# Mutating a helical minibinder against an actinomycete cyclase

The starting design is a 66-residue minibinder that lays two helices against a cyclase from Actinomycetes.

Target: MPSFTVTTAVAAPVARAFALSLSVDAHAASLAHSGERAVAGVTTGQLAEGESVTWRARHFGVWFTMTSRITEHQPPHRFVDEQVAGPFQRWRHEHRFEMVPEGTLMVDHVDFAAPLGLLGRAVEALVLTRYMERLITRRSAWLAQALSEEAA

Starting binder: QSLYDAILGAIFLLMSAYSNGRMSDDEYRDLARTLRDILRDPDLDDDERKAAIEALAAEIRRRFGQ

Co-folded model of the target and the binder:
């Protein structure tokens, strides 16, 4: 089962990192390079427990839609979003926010799988997983920068 | 376009066509297996592998749109 973890240091309090990470607007901005937009569900503001958003994004010339739902919610330290419709067999993204002396350590753990498991472990491990990890890293870096600018 | 970009393009094309209902389970399995076989073929160099993947991607676009 493909999985990865991205860890990001943020110079902001846990409550602010948590709140911005649930912002539909911040998510779209953090992945703007792929044309990421909310097109249905909660299309602006913050997602609450049980709420969904449908994303539209472009990767390698291919447009996707993916609907995610907040399935676990423990403010200000943790939430989980999961695909309820989209290109994966499964996608589960756990967001954790830990207090550290310098602010917050954001820990993003993703478990996912391509449909029907037919791509093989090598393709998933070397190519798809690496690409998805780079996307989450880009999102987390954007959030970290945005949070540090708000603190100023 | 690198070999890795061609591979990702084919993966996303397969996943998109399957997820929006235009590709059956059997069609997905067959095309995914073809991609995997291209990646595992020890007789292909990187340029040959990229060309085969691009041909596969073109076939998928022709049959399933996008």
């Amino acid at each position: 089962m493909p999985s990865f973890t991205v860890t990001t240091a943020v110079a902001a309090p846990v409550a602010r990192a948590f709140a911005l990470s649930l912002s539909v607007d911040a998510h779209a901005a953090s992945l703007a390079h792929s044309g990421e937009r909310a097109v249905a569900g909660v299309t602006t503001g913050q997602l609450a427990e049980g709420e969904s958003v449908t994303w539209r994004a472009r990767h390698f010339g291919v447009w996707f839609t993916m609907t995610s739902r907040i399935t676990e919610h423990q403010p200000p330290h943790r939430f989980v979003d999961e695909q309820v419709a989209g290109p994966f067999q499964r996608w589960r993204h756990e967001h954790r926010f830990e207090m550290v002396p310098e602010g917050t350590l954001m820990v993003d753990h993703v478990d996912f799988a391509a449909p029907l498991g037919l791509l093989g472990r090598a393709v998933e491990a070397l190519v798809l997983t690496r690409y998805m990890e780079r996307l989450i890293t880009r999102r987390s870096a954007w959030l970290a920068q945005a949070l540090s600018e708000e603190a100023a | 376009q690198s070999l890795y970009d061609a591979i990702l393009g084919a993966i996303f094309l397969l996943m998109s066509a399957y997820s929006n209902g235009r590709m059956s389970d059997d069609e997905y399995r067959d095309l995914a297996r073809t991609l995997r076989d291209i990646l595992r073929d020890p007789d292909l160099d990187d340029d040959e592998r990229k060309a085969a993947i691009e041909a596969l991607a073109a076939e998928i676009r022709r049959r399933f749109g996008q």

Binder helix 1 makes most of the contacts. Its L8 and F12 sit among the target's F60, F64, V127, L128 and Y131, while its M15 reaches target P87, F88 and P115. Helix 2 covers the target loop carrying P115, L116 and L118, where binder Y28 hydrogen-bonds to the P115 backbone.

All structures and outcomes here come from prediction, so real binding may differ. Each design is built on, and compared with, the best so far, called the incumbent. Mutations are always in the binder.

## The two helices and their footprint

G9→Y/R36→A leaves predicted binding about level, so the start remains the incumbent. Y9 leans on target F60 and V62, where glycine only grazed F60. A36 gives up arginine's hydrogen bond to the target's L118 backbone and sits against R121 instead. Binder I11 and A32 also lose contacts, so gains and losses may cancel.

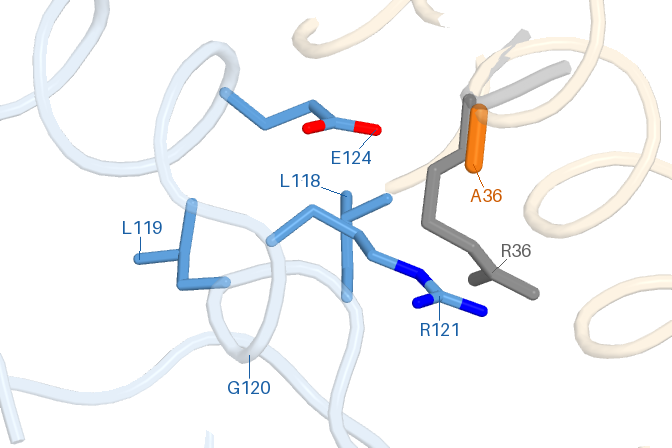
R36→A near target L118, R121 and E124, with the old side chain gray, the new one orange and target residues blue. Throughout, dashed lines are the polar contacts of just the one model drawn; the text goes by what most predictions agree on, which may be fewer bonds.

I11→L/F12→Y is predicted to be severely damaging. Previously I11 touched target L128, and F12 nestled among H59, F60, F64, L128 and Y131. The mutant cannot be placed reliably, so there are no new contacts to read. A hydroxyl in that greasy pocket could be costly, but so could leucine's different branching.

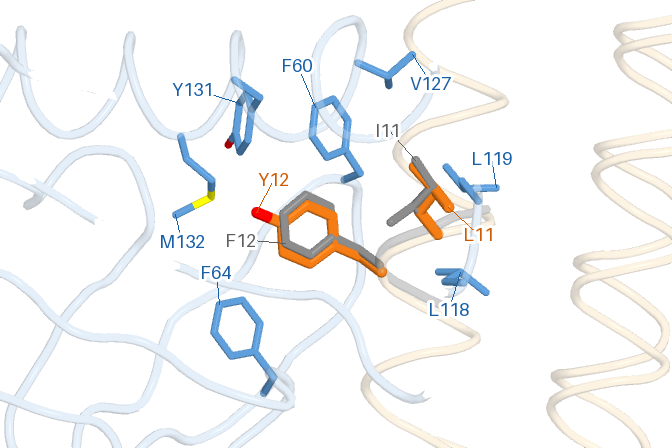
I11→L/F12→Y with target F60, F64, L118, V127 and Y131.

Y4→E/S19→D gives a predicted gain and becomes the incumbent. E4 keeps tyrosine's contact with target V127 and adds a salt bridge to R134. D19 lies against target G86 as well as the P87 that serine touched. The charge pair is an appealing explanation, though either mutation could contribute.

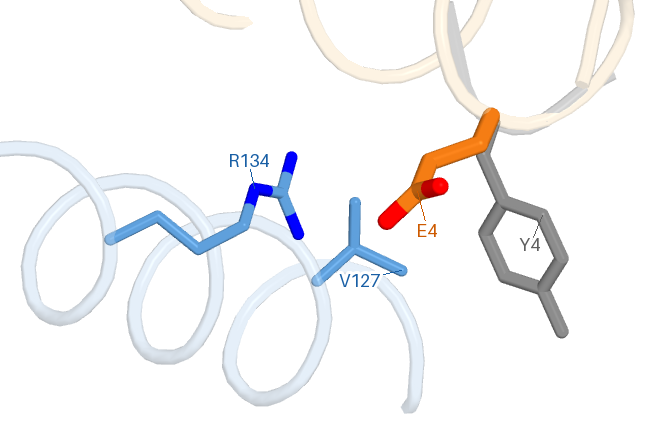
Y4→E beside target V127 and R134.

## The P115 loop and the ends of helix 1

With Y18→F/D25→V the score hardly moves, and the incumbent stays. F18 covers target P115 and L116 as tyrosine did, and V25 takes over aspartate's contact with L116. Binder R40 gains a salt bridge to target E124, while binder R29 leaves L116. Neither the hydroxyl at 18 nor the charge at 25 looks essential.

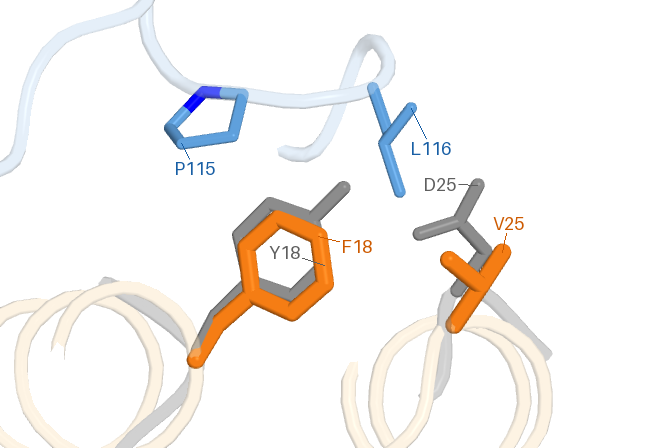
Y18→F/D25→V next to target P115 and L116.

Y18→L/R36→A is computed to be favorable, and both mutations are carried forward. Leucine keeps the contacts with target P115 and L116, so an aromatic ring seems unnecessary. Position 36 trades target E124 for R121, and binder Q66 now touches target V62 and hydrogen-bonds to the W63 backbone. R36→A earlier belonged to a neutral pair, which hints at L18 without isolating it.

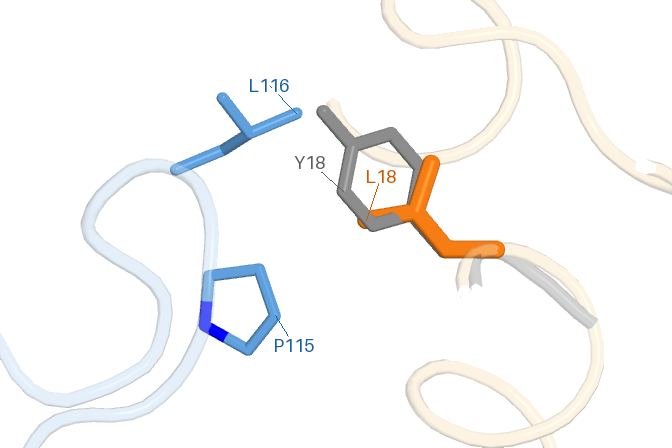
Y18→L against target P115 and L116.

E4→Y/D19→S, which restores two starting residues, brings a large predicted loss. Y4 still touches target V127 but offers R134 a hydrogen bond in place of a salt bridge. S19 stays on target P87 and hydrogen-bonds to the G86 backbone, while binder I11 and F12 shed contacts. The acidic pair is thus favored in both backgrounds, and neutral hydrogen bonds apparently do not replace it.

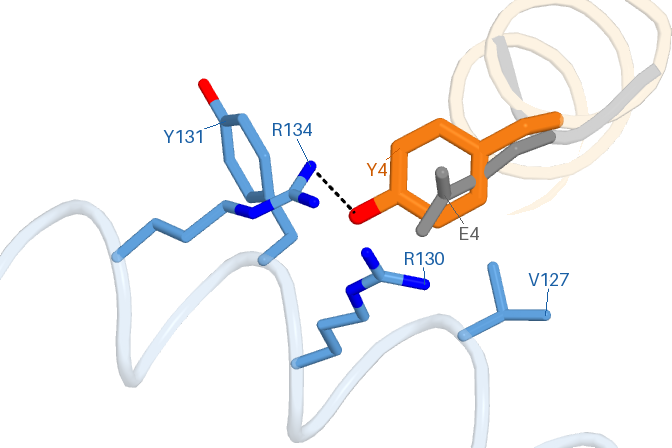
E4→Y among target V127, R130, Y131 and R134.

## Along the face of helix 1

G9→Y/A10→V is superior by the score and takes over as incumbent. Y9 rests on target V62, whereas glycine only brushed F60. Position 10 has no lasting target contact before or after, and binder E4 slips off target V127. Replacing a mid-helix glycine may steady the helix while adding surface, but G9→Y also appeared in a neutral pair, so V10 or the changed background may matter.

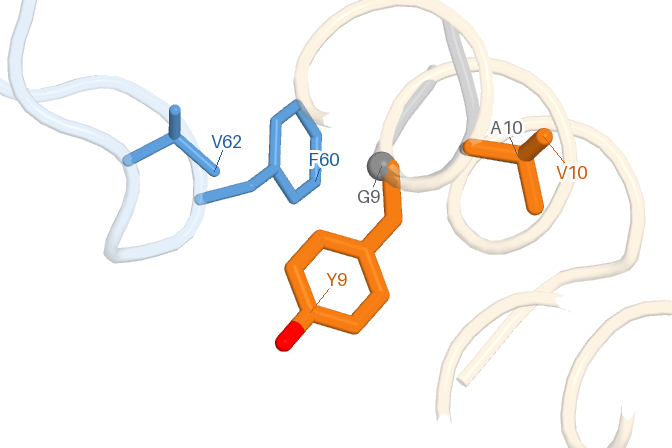
G9→Y/A10→V near target F60 and V62.

D19→N/L35→V is predicted to diminish binding. N19 meets target G86 and P87 just as aspartate did, and position 35 only skims target E124 either way. These contacts do not explain the drop. The lost charge could be responsible, as could valine's weaker preference for a helix.

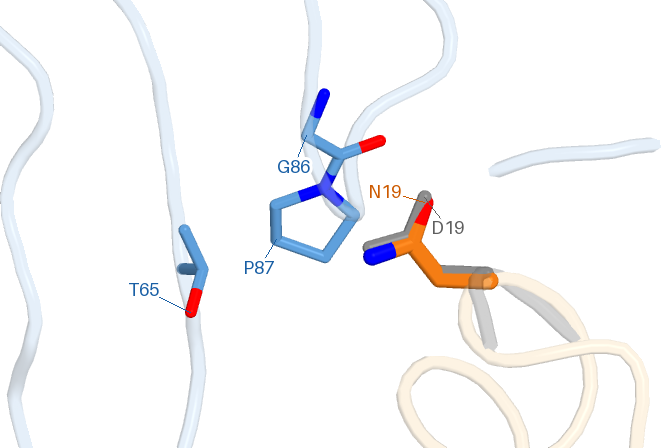
D19→N with target T65, G86 and P87.

M15→W/D19→Y comes out inferior by the score. W15 retains methionine's contacts with target P87, F88, A114 and P115 and extends to L128, while Y19 stays on G86 and P87. Binder R29 loses target L116. Reaching more of the target does not guarantee a better fit: the rings may crowd these loops, or the acid at 19 may be missed.

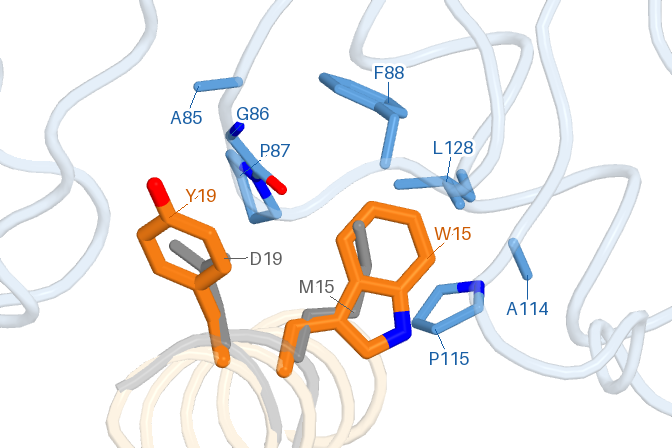
M15→W/D19→Y among target G86, P87, F88, A114, P115 and L128.

For E4→K/L13→F, the result is a predicted loss. In the incumbent, E4 forms its salt bridge with target R130, and lysine puts a positive charge beside that same arginine. F13 touches target V62 as leucine did. Repulsion is the likelier cause, and new contacts from binder Y9 and S16 do not rescue the design.

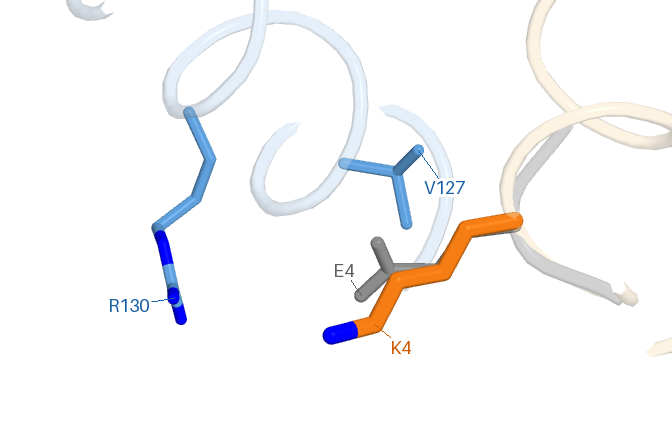
E4→K beside target V127 and R130.

L8→F/I11→H is computed to be strongly unfavorable. In the incumbent, L8 fits among target F60, V127, L128 and Y131, and I11 lies against L118 and E124. The prediction settles on no dependable arrangement for the mutant. A rigid ring at 8 or a polar one at 11 could plausibly disrupt this close fit.

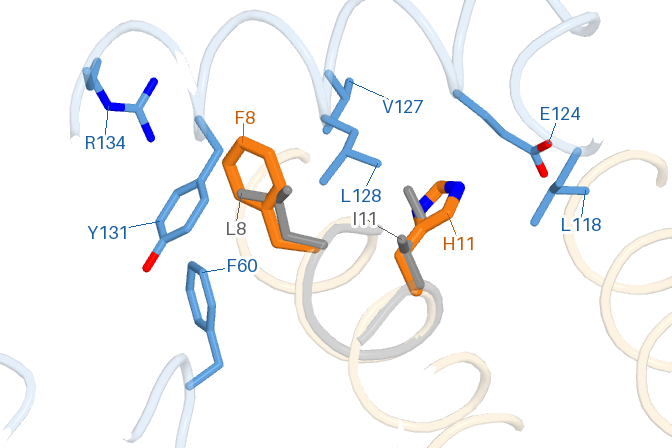
L8→F/I11→H with target F60, L118, E124, V127, L128 and Y131.

## Where the helices meet L116 and L118

L18→Q/A32→E is predicted to be damaging. Glutamine only grazes target P115 and L116, which leucine covered, and binder R29 loses L116 too. E32 reaches target L118 more fully than alanine did, but brings a charge to a nonpolar side chain. Both mutations make a hydrophobic contact more polar, which may outweigh the salt bridge binder E4 regains with target R134.

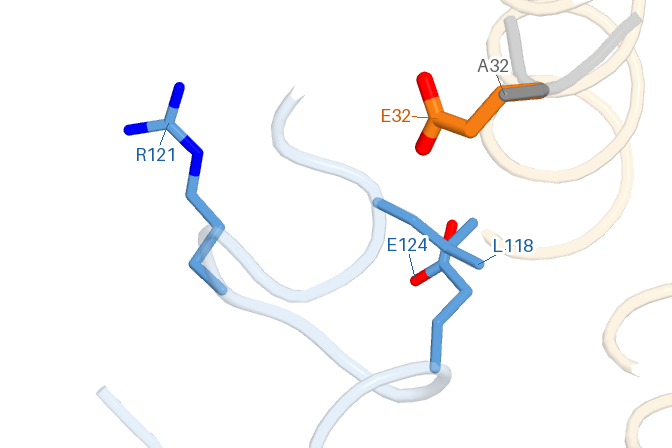
A32→E near target L118, R121 and E124.

Y9→M/A32→S is predicted to be tolerated, with no gain to displace the incumbent. Position 9 shifts from target V62 to F60. Serine, like alanine, makes only glancing contacts around target L118. Position 9 seems flexible about which hydrophobic neighbor it meets, and 32 appears to accept a small polar group.

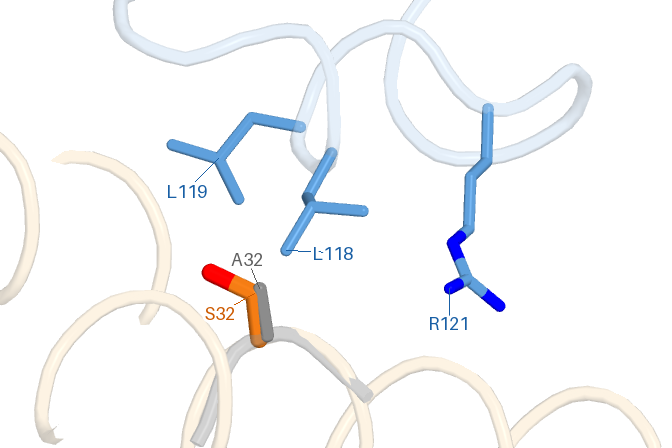
A32→S beside target L118, L119 and R121.

L18→T/R29→K is expected to diminish binding sharply. L18 lay on target P115 and L116, and R29 on L116, but neither replacement holds a steady contact. Binder F12 and M15 also lose target V62 and A114, respectively. The shorter side chains probably leave the loop uncovered, though their shares of the loss cannot be separated.

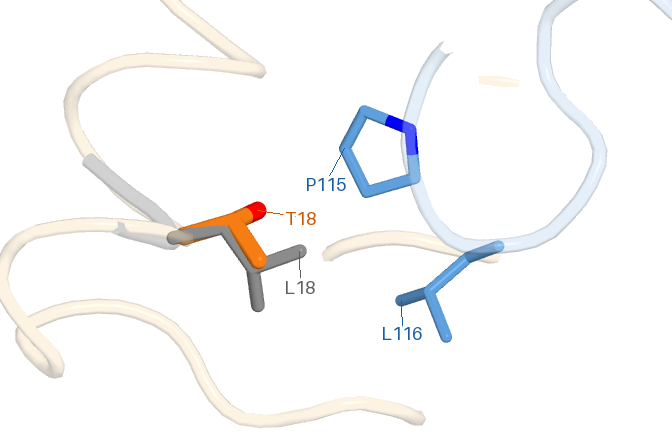
L18→T next to target P115 and L116.

## The early turns of helix 1

E4→D/L8→M is computed to be unfavorable. D4 touches target V127 but lacks glutamate's salt bridge to R130, while M8 meets the same F60, V127, L128 and Y131 as leucine. Aspartate may be too short to deliver its charge, although methionine's flexibility could also carry a cost.

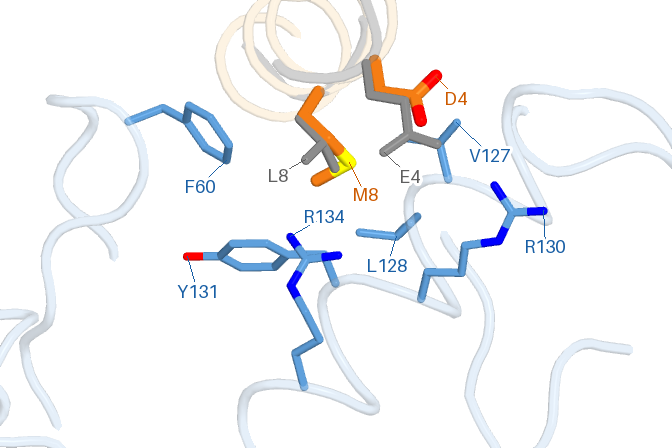
E4→D/L8→M with target F60, V127, L128, R130, Y131 and R134.

Y9→L/L13→M makes little predicted difference, and the incumbent is kept. Both original residues rested on target V62. Now L9 lightly touches F60 and V62, and M13 only skims V62. Since these contacts loosen at no evident cost, this edge is probably secondary.

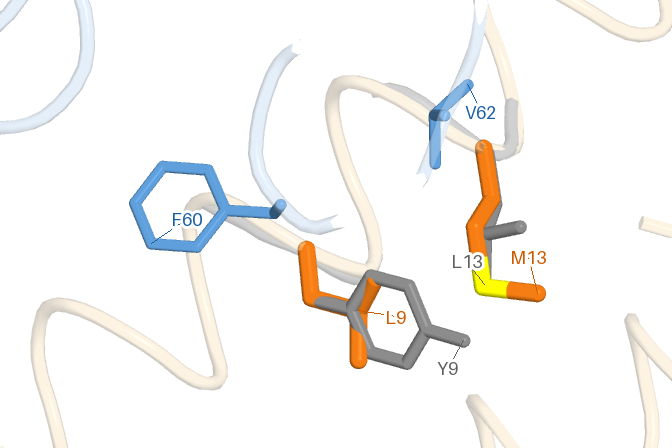
Y9→L/L13→M near target F60 and V62.

L8→Q/R29→K produces a steep predicted loss. Q8 keeps target F60, V127 and Y131 and hydrogen-bonds to the V127 backbone, but loses L128. K29 only brushes target L116, which arginine lay against, and binder M15 and L39 lose contacts as well. Burying an amide among hydrophobic residues is plausibly expensive. However, both designs containing R29→K fall heavily, so the lysine is also a suspect.

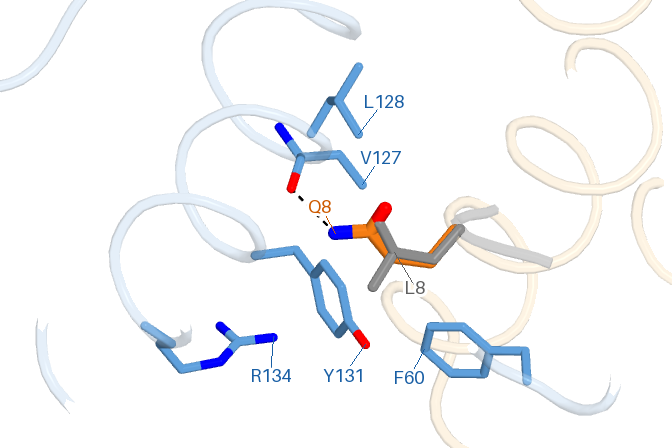
L8→Q among target F60, V127, L128, Y131 and R134.

## The complete interface

The best design overall carries Y4→E/G9→Y/A10→V/Y18→L/S19→D/R36→A. It is far superior to the start by the score, and its interface is predicted with confidence.

Final binder: QSLEDAILYVIFLLMSALDNGRMSDDEYRDLARTLADILRDPDLDDDERKAAIEALAAEIRRRFGQ

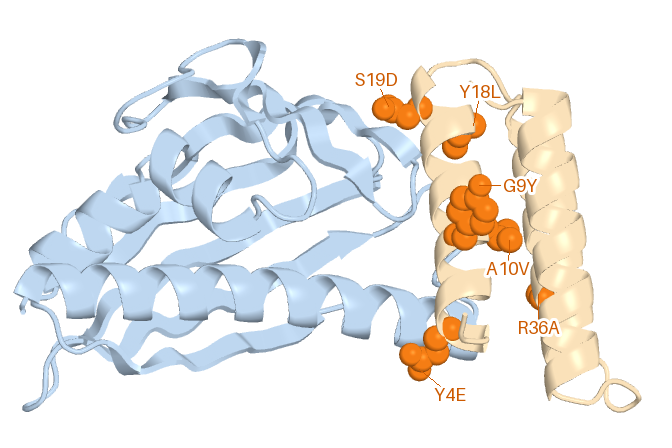
The whole final complex, with the target pale blue, the binder pale orange and side chains that differ from the start as orange spheres.

The predictions favor a hydrophobic center with an acid at each end, though mutations came in pairs, so individual preferences are inferences. Binder L8, I11 and F12 cover the target patch spanning F60, F64, L118, V127, L128 and Y131, and M15 fits between P87, F88 and P115. Every design that alters these positions fares worse, so they are best kept nonpolar and close to their present shapes.

At binder position 4, glutamate is favored, apparently for the charge and length needed to reach target R130 or R134. Aspartate is favored at 19, beside target G86 and P87, although the contacts do not show why. The target's P115–L118 loop seems to want hydrophobic cover from leucine or an aromatic at binder 18, supported by R29 and by Y28, which was never varied. Binder positions 9, 13 and 25 are more forgiving, and small residues sit comfortably at 32 and 36.

The changes to avoid, going by these predictions, are a positive charge at binder 4, larger rings or polar groups in the center, a polar residue at 18, loss of the acid at 19 and lysine at 29.